# Side-chain recognition between a minibinder and RecR

The target was the bacterial recombination protein RecR.

Target sequence: MDINRLIESFLKFPGIGPRQARRFVYFLAGENKEYADNLAKLILEVKSGMKQCESCYRYFESKNIEIDLCPVCSGASRDSSVIMVVEKDVDLENIERTGNFRGKYFVLGGLLSLAGNGIAEVRLKQLFDKVKKGKPAEIILATSATVEGENTNLYIERILEPLKVKITRLGRGLSTGAELEYSDSDTIENALKNRQ

Starting minibinder: QSTFAARLRGISDARAIAALRILLAPNRFLLQLIEEEEEEDEDEDEDEDEDEEDDEEFRAHMEEIVRELLRLLRAYARRGAQ

Predicted complex (target, then binder):
Amino acid sequence: MDINRLIESFLKFPGIGPRQARRFVYFLAGENKEYADNLAKLILEVKSGMKQCESCYRYFESKNIEIDLCPVCSGASRDSSVIMVVEKDVDLENIERTGNFRGKYFVLGGLLSLAGNGIAEVRLKQLFDKVKKGKPAEIILATSATVEGENTNLYIERILEPLKVKITRLGRGLSTGAELEYSDSDTIENALKNRQ
Amino acid sequence: QSTFAARLRGISDARAIAALRILLAPNRFLLQLIEEEEEEDEDEDEDEDEDEEDDEEFRAHMEEIVRELLRLLRAYARRGAQ
């Protein structure tokens, strides 16, 4: 096996550069075979045991192929009139973990940028279709307080405009450049209370 | 939402122009088609696919948005010339 191929595989990980990818490879080379075999087994188990929710597009664990909705989207106690739009699954998990949000989610899968994601890579059509069909009372935009996040917010607002849904922004009060992934529970709770 | 243009007016012209360019970039194919139509005065009926009316509705909506983004960008360019 060419170690460069494994390095390239790790380079696809978010936030991982060439130096860190090489460190991962040499760490694995130095571990015993049982550790490496188990890691490979766990990767395959995650890949085979995760499904993508047909309503919010988050990945969730399910062994039952007949289940198409995640626990939040199928939950009878959830307020279907409020949808929180997040960039990534980890943002959803961070908010969900606080227990402060009772609505439902939608995972964009990325943010718009000149260098990266186009319309096909960000689930704008799926969001439009979901809001058109479900007619929620409110959409909370919970993207990062970054230029990419704000530009994506502007686009979503324009796209949803004819559907006449109330749109608010989460993230007012978070520091510039902050990501929801790294925000603590109190910071997220205050952003929810002060959304506009 | 009805305040899209107002949100742009709430920031500097340079940032508004940059934002508009970023928002137009993902629609380069649609942008090219729209510019070609504006250069020719054609009254052309769109051909609808029998299978996917929702896709055609969204495409028409996105074309409308792209035209608005272009109009706004041109307006900001004019303000800079004055």

All structures and effects on binding described here came from computational prediction, not from laboratory measurement.

## 1. R21Y+D54A+H61G

Predicted affinity for the R21Y+D54A+H61G variant fell sharply, and the starting sequence remained the parent. In the parent binder, Arg21 and Asp54 only grazed the target, whereas His61 in helix 3 lay against RecR Phe128, Ile159 and Pro162 and hydrogen-bonded to the Ile159 backbone. Glycine offers no side chain and destabilizes helices, making H61G a plausible cause, but it was not tried alone and the variant could not be placed reliably.

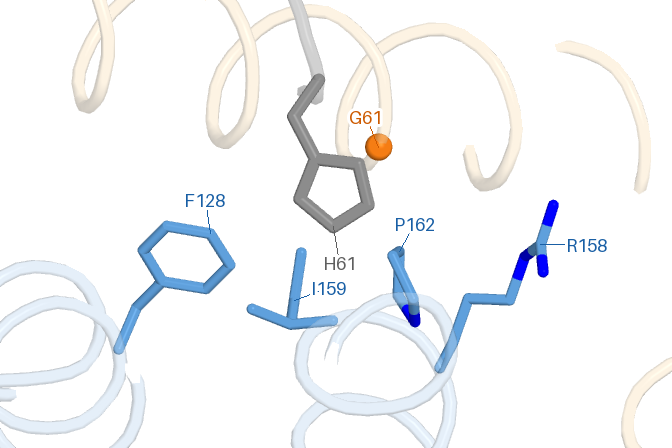
H61G beside RecR Phe128, Arg158, Ile159 and Pro162, with the old side chain gray, the new one orange and target residues blue. Throughout, dashed lines are the polar contacts of just the one model drawn; the text counts only contacts that most of the models share.

## 2. I22V

The I22V interface was predicted to be better than that of the parent sequence, and the mutation was kept. In binder helix 2, Ile22 had touched RecR Leu114 and Asn151; valine instead met Leu112, Ser113 and Leu114. The shorter branched side chain may have sat more comfortably along this leucine-bearing loop.

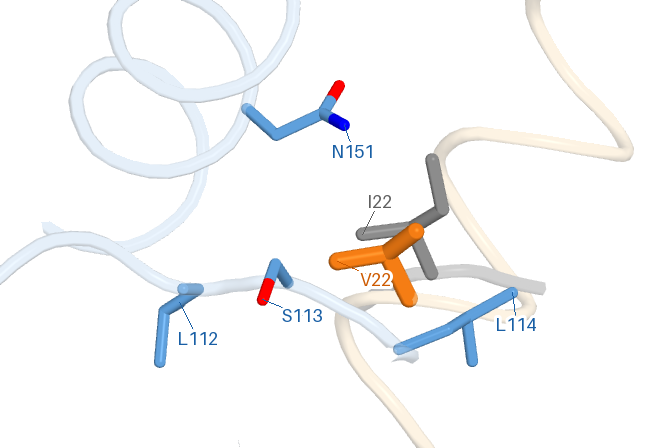
I22V with RecR Leu112, Ser113, Leu114 and Asn151.

## 3. V22W

Upon V22W, the modelled complex formed about as readily, so valine stayed. The binder's new indole gave up RecR Leu112, retained Ser113 and Leu114, and reached Val147, Glu148 and Asn151. The site evidently had room for a large ring, so relief of crowding was an unlikely explanation for valine's earlier advantage.

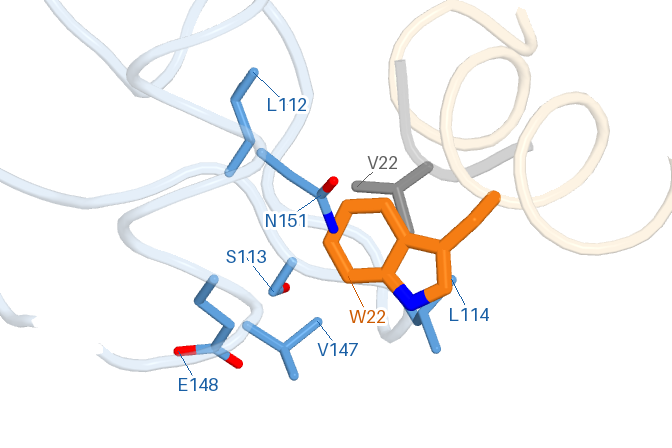
V22W with RecR Leu112, Ser113, Leu114, Val147, Glu148 and Asn151.

## 4. D41L

The D41L variant was expected to associate with RecR about as readily as the parent sequence and was not retained. Neither aspartate nor leucine at this helix 2 position made a lasting target contact, which probably explained the indifference to charge.

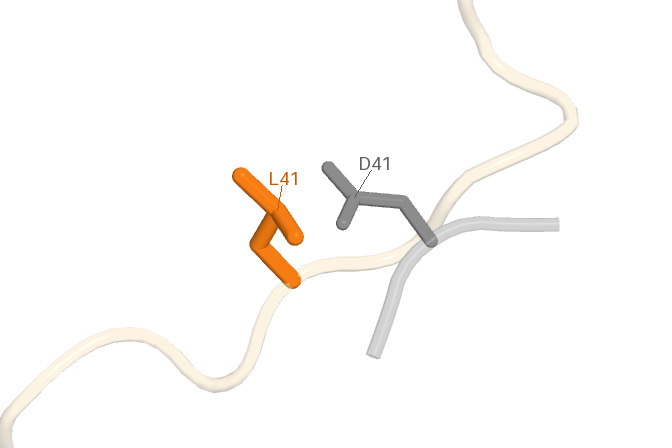
D41L, with the old binder laid onto the new pose and no target residue close enough to draw.

## 5. R7Y+L23I

Predicted affinity went down for R7Y+L23I, and both mutations were discarded. Arg7 in binder helix 1 had touched RecR Leu154 and formed a salt bridge with Glu157, despite lying near the like-charged Arg169. Tyrosine kept only Leu154. Binder Ile23 met the same target residues as leucine had, Asn151 and Tyr155. The lost ion pair was the more visible change, although a cost from β-branching at position 23 could not be excluded.

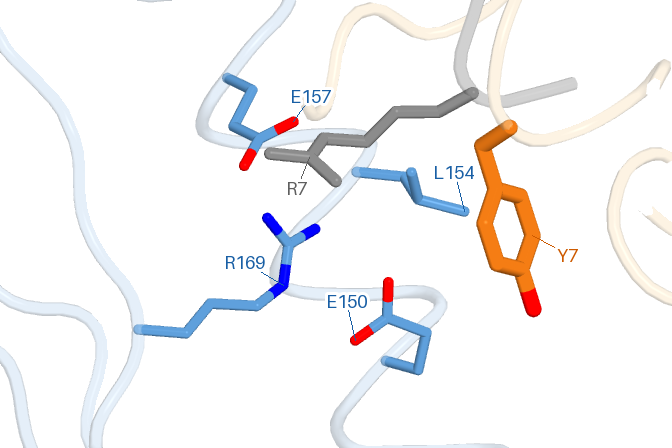
R7Y with RecR Glu150, Leu154, Glu157 and Arg169.

## 6. L23F

The modelled L23F interface was roughly equal to the parent's, and leucine was kept. The binder's phenyl ring remained against RecR Tyr155 while exchanging Asn151 for Leu154. This largely nonpolar helical surface appeared to accept aliphatic and aromatic partners alike.

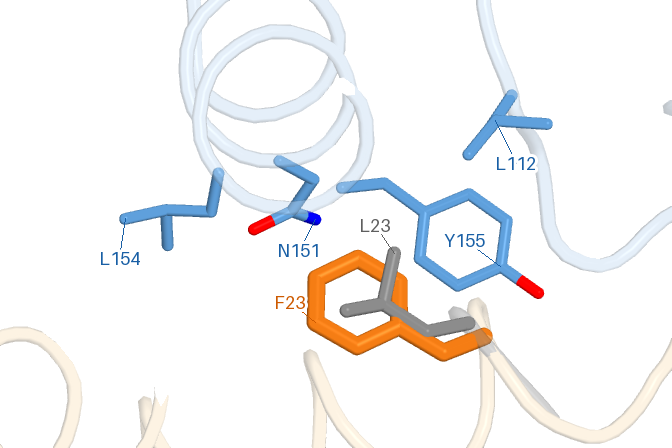
L23F with RecR Leu112, Asn151, Leu154 and Tyr155.

## 7. I65K+E68Q

Upon I65K+E68Q, the complex was predicted to form far less readily, and the parent sequence stood. In binder helix 3, Ile65 had covered RecR Arg158 and Ile159, while Glu68 paired with Arg158. The variant yielded no dependable binding geometry. Together the mutations would put a positive charge beside the target arginine and remove a negative one, a likely penalty that could not be divided between them.

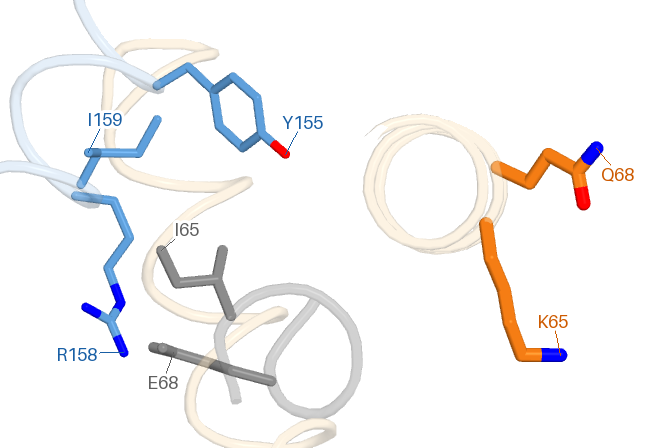
I65K+E68Q laid onto the earlier design's pose, with RecR Tyr155, Arg158 and Ile159.

## 8. T3V+E63Q

The T3V+E63Q variant was computed to associate more readily and became the parent sequence. Binder Thr3 had made a backbone hydrogen bond with RecR Glu161; valine instead rested against Glu157 and Arg158, whose aliphatic stems can suit a nonpolar neighbor. Binder position 63 had no persistent target contact in either form. Elsewhere, binder Ala25 gained RecR Leu114, while binder Arg7 lost its salt bridge. Neither mutation could be credited alone.

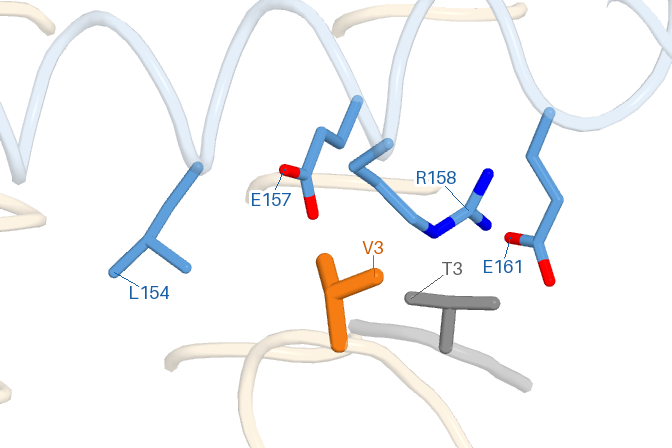
T3V with RecR Leu154, Glu157, Arg158 and Glu161.

## 9. F58L

Predicted affinity for the F58L variant dropped steeply, so phenylalanine stayed. From binder helix 3, Phe58 had spanned RecR Leu124, Lys125, Phe128 and Ile159. No trustworthy complex was obtained with leucine, whose shorter, forked side chain presumably could not span this broad patch. Hydrophobicity alone appeared insufficient.

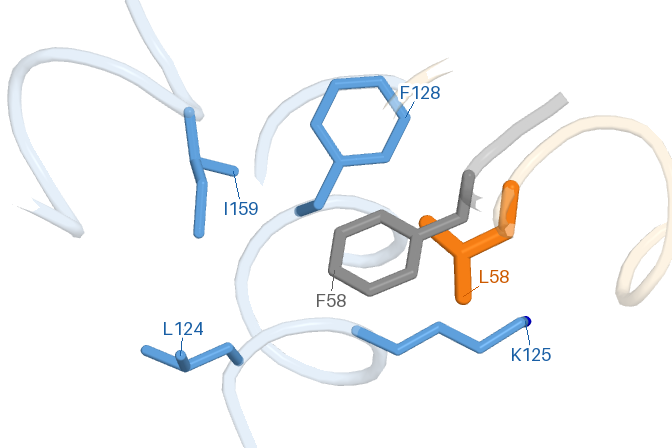
F58L laid onto the earlier design's pose, with RecR Leu124, Lys125, Phe128 and Ile159.

## 10. F4M+P26A+F29R

The F4M+P26A+F29R interface was predicted to improve on the parent's, and all three mutations were carried forward. Binder Met4 kept RecR Leu154 and Arg158 but lost Tyr155. Binder Ala26 added Ile119 and Tyr155 to proline's contact with Leu112, and Arg29 reached Ile119 where phenylalanine had made no stable contact. Binder Arg7 and Arg15 also gained salt bridges with RecR Glu157 and Glu150, respectively. Removing a proline may have let helix 2 settle against the target loop, though the individual contributions were unresolved.

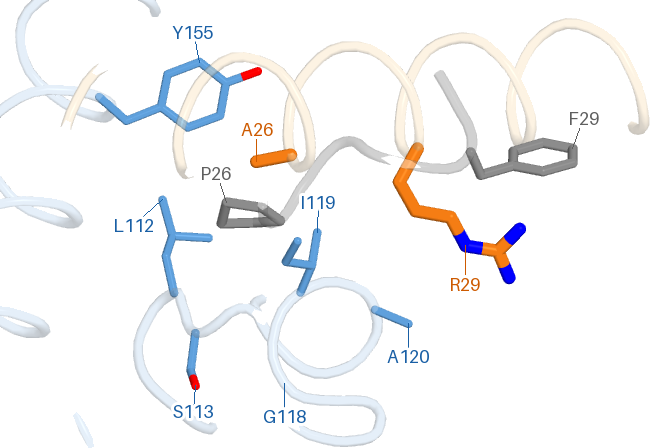
P26A and F29R with RecR Leu112, Ser113, Gly118, Ile119, Ala120 and Tyr155.

## 11. L8M+N27T+D55L

Upon L8M+N27T+D55L, the modelled complex formed about as readily, and the parent was unchanged. Binder Met8 only brushed RecR Leu154, which leucine had contacted more fully. Thr27 preserved asparagine's hydrogen bonds to RecR Tyr155, and Leu55 replaced a salt bridge to RecR Lys125 with nonpolar contact. The latter two substitutions apparently offered other ways to engage the same partners.

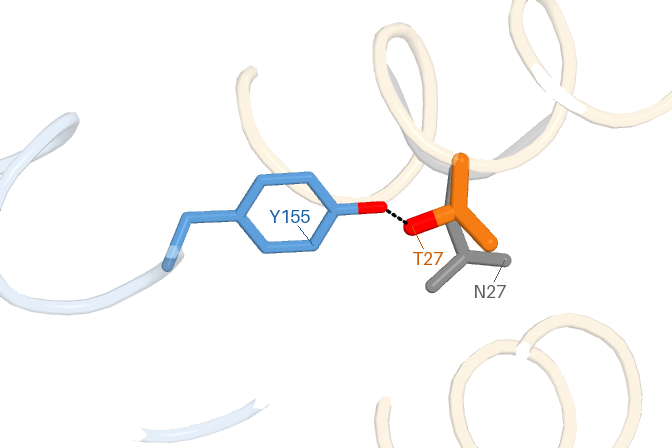
N27T with RecR Tyr155.

## 12. R15E+A26I+F58M

The R15E+A26I+F58M variant was expected to associate about as readily as the parent and was set aside. Charge reversal at binder position 15 removed the salt bridge to RecR Glu150, while Ile26 kept RecR Leu112 and Ile119 and traded Tyr155 for Leu114. Binder Met58 retained RecR Lys125 and Phe128 and added Leu124 and Ile159. An aromatic ring was therefore not essential in this combination; methionine's length and flexibility may have supplied reach that leucine lacked.

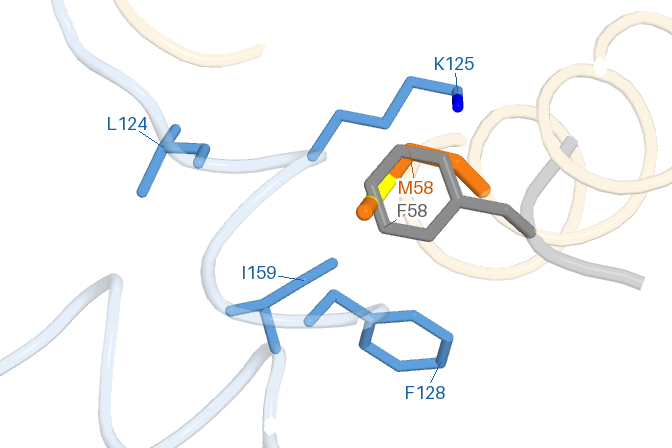
F58M with RecR Leu124, Lys125, Phe128 and Ile159.

## 13. V22I+N27Y

Predicted affinity for V22I+N27Y stayed about the same, and neither mutation was adopted. Binder Ile22 added RecR Ser113 and Asn151 to valine's contacts. Tyr27 extended beyond RecR Tyr155 to Leu124 and Ile159, hydrogen-bonding to the backbone at Tyr155 and Ile159. Meanwhile, binder Met4 and Leu8 lost RecR Leu154. Gains along helix 2 may have been offset along helix 1, or tyrosine may have masked a cost of restoring isoleucine.

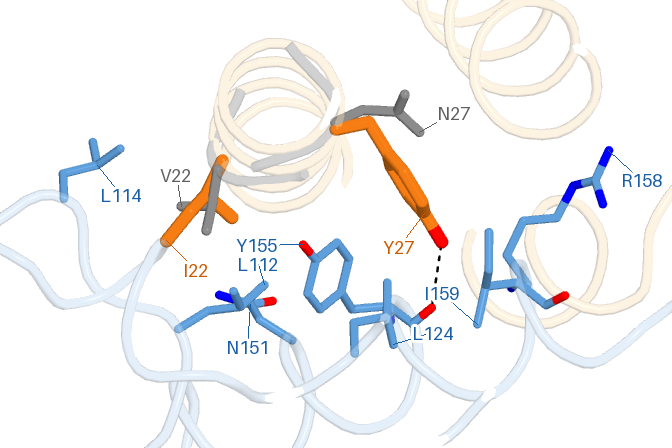
V22I and N27Y with RecR Leu112, Leu114, Leu124, Asn151, Tyr155, Arg158 and Ile159.

## 14. A19K+L30I

The computed A19K+L30I interface was comparable to the parent's, so the parent was retained. Binder Ala19 had scarcely reached the target, whereas lysine formed a salt bridge with RecR Glu150 and a hydrogen bond with Asn151. Binder Ile30 kept RecR Tyr155 and exchanged Leu124 for Ile119. The new polar bonds may only have repaid the cost of displacing water.

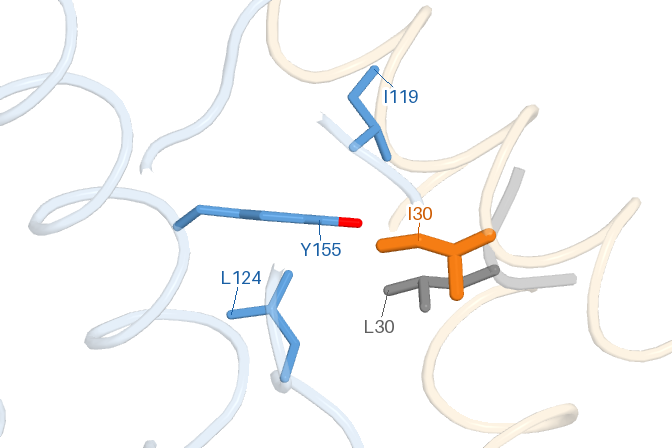
L30I with RecR Ile119, Leu124 and Tyr155.

## 15. L23H+R29H+D54A

Upon L23H+R29H+D54A, the complex was predicted to form about as readily, and the mutations were dropped. Binder His23 retained RecR Leu154 and Tyr155 and hydrogen-bonded to the Asn151 backbone. His29 kept RecR Ile119 and added Ala120, while Ala54 forfeited a salt bridge with RecR Lys132. Tolerance of D54A here suggested that it had not driven the loss in the first design.

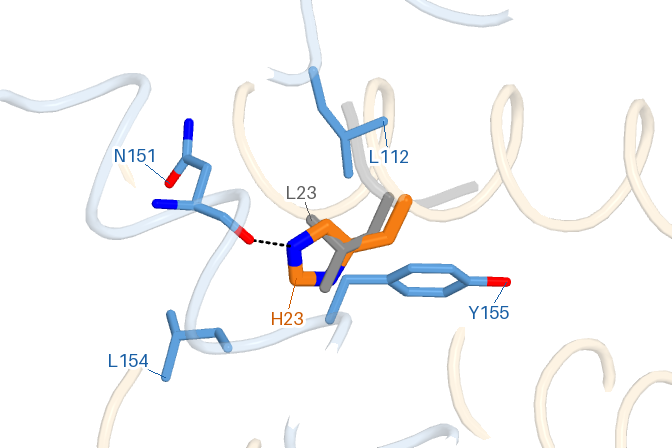
L23H with RecR Leu112, Asn151, Leu154 and Tyr155.

## 16. M4F+A26P

The M4F+A26P variant was predicted to associate less readily, leaving the parent in place. Binder Phe4 touched RecR Leu154 and Arg158, as methionine had. Pro26 kept RecR Leu112 and gained Gly118 and a backbone hydrogen bond with Ile119, but lost its packing against Ile119 and Tyr155. Because binder Arg29 remained, this double reversion implied that Met4, Ala26 or both mattered. The contacts pointed toward position 26 without isolating it.

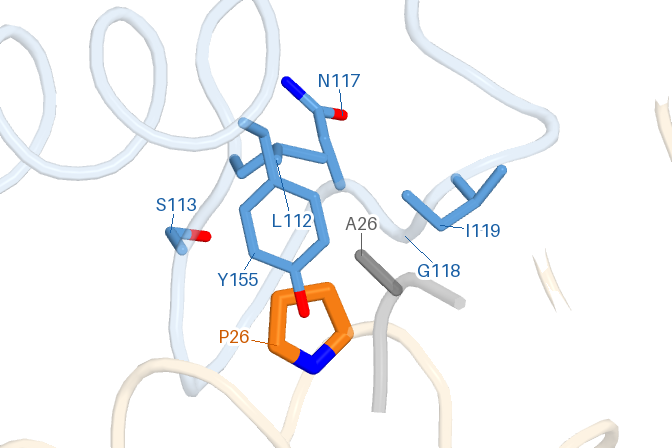
A26P with RecR Leu112, Ser113, Asn117, Gly118, Ile119 and Tyr155.

## The resulting binder

The best design overall was design 10, carrying T3V+F4M+I22V+P26A+F29R+E63Q. It gave a confidently modelled interface and was predicted to bind far better than the starting sequence.

Final sequence: QSVMAARLRGISDARAIAALRVLLAANRRLLQLIEEEEEEDEDEDEDEDEDEEDDEEFRAHMQEIVRELLRLLRAYARRGAQ

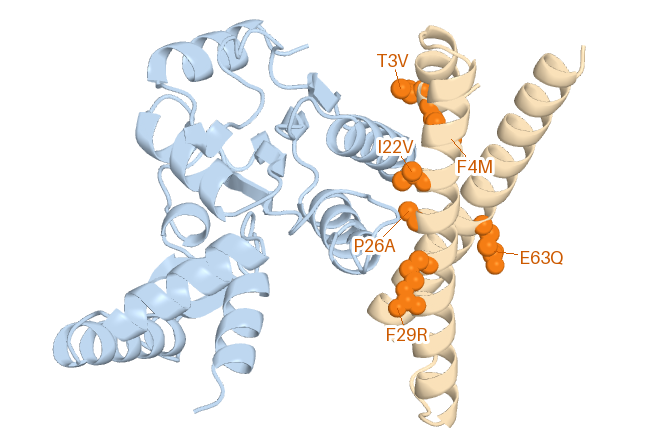
The final complex, with RecR pale blue, the binder pale orange and side chains that differ from the start shown as orange spheres.

## What the predictions favored

In binder helix 3, the predictions favored phenylalanine at 58 against RecR Lys125 and Phe128, with methionine tolerated in one combination. They also favored retaining His61 and Ile65 over RecR Ile159, and Glu68 beside RecR Arg158. Leucine at 58, the combination containing glycine at 61, and I65K+E68Q were the changes most clearly to avoid.

In helix 2, valine at 22 and alanine at 26 suited the target loop bearing Leu112, Leu114 and Ile119, while proline at 26 appeared less favorable. Around RecR Tyr155, binder position 23 accepted leucine, phenylalanine or histidine, and every residue tried at 27 could hydrogen-bond. In helix 1, the preferred set was Val3, Met4 and Arg7, providing nonpolar contact along the target's Leu154 helix and a positive charge near its Glu157.

Salt bridges from binder positions 15, 54 and 55 appeared dispensable in the combinations tried. Extra bulk or added polar bonds did not by themselves raise predicted affinity; the models favored well-fitted nonpolar surfaces, with an acidic partner kept beside RecR Arg158.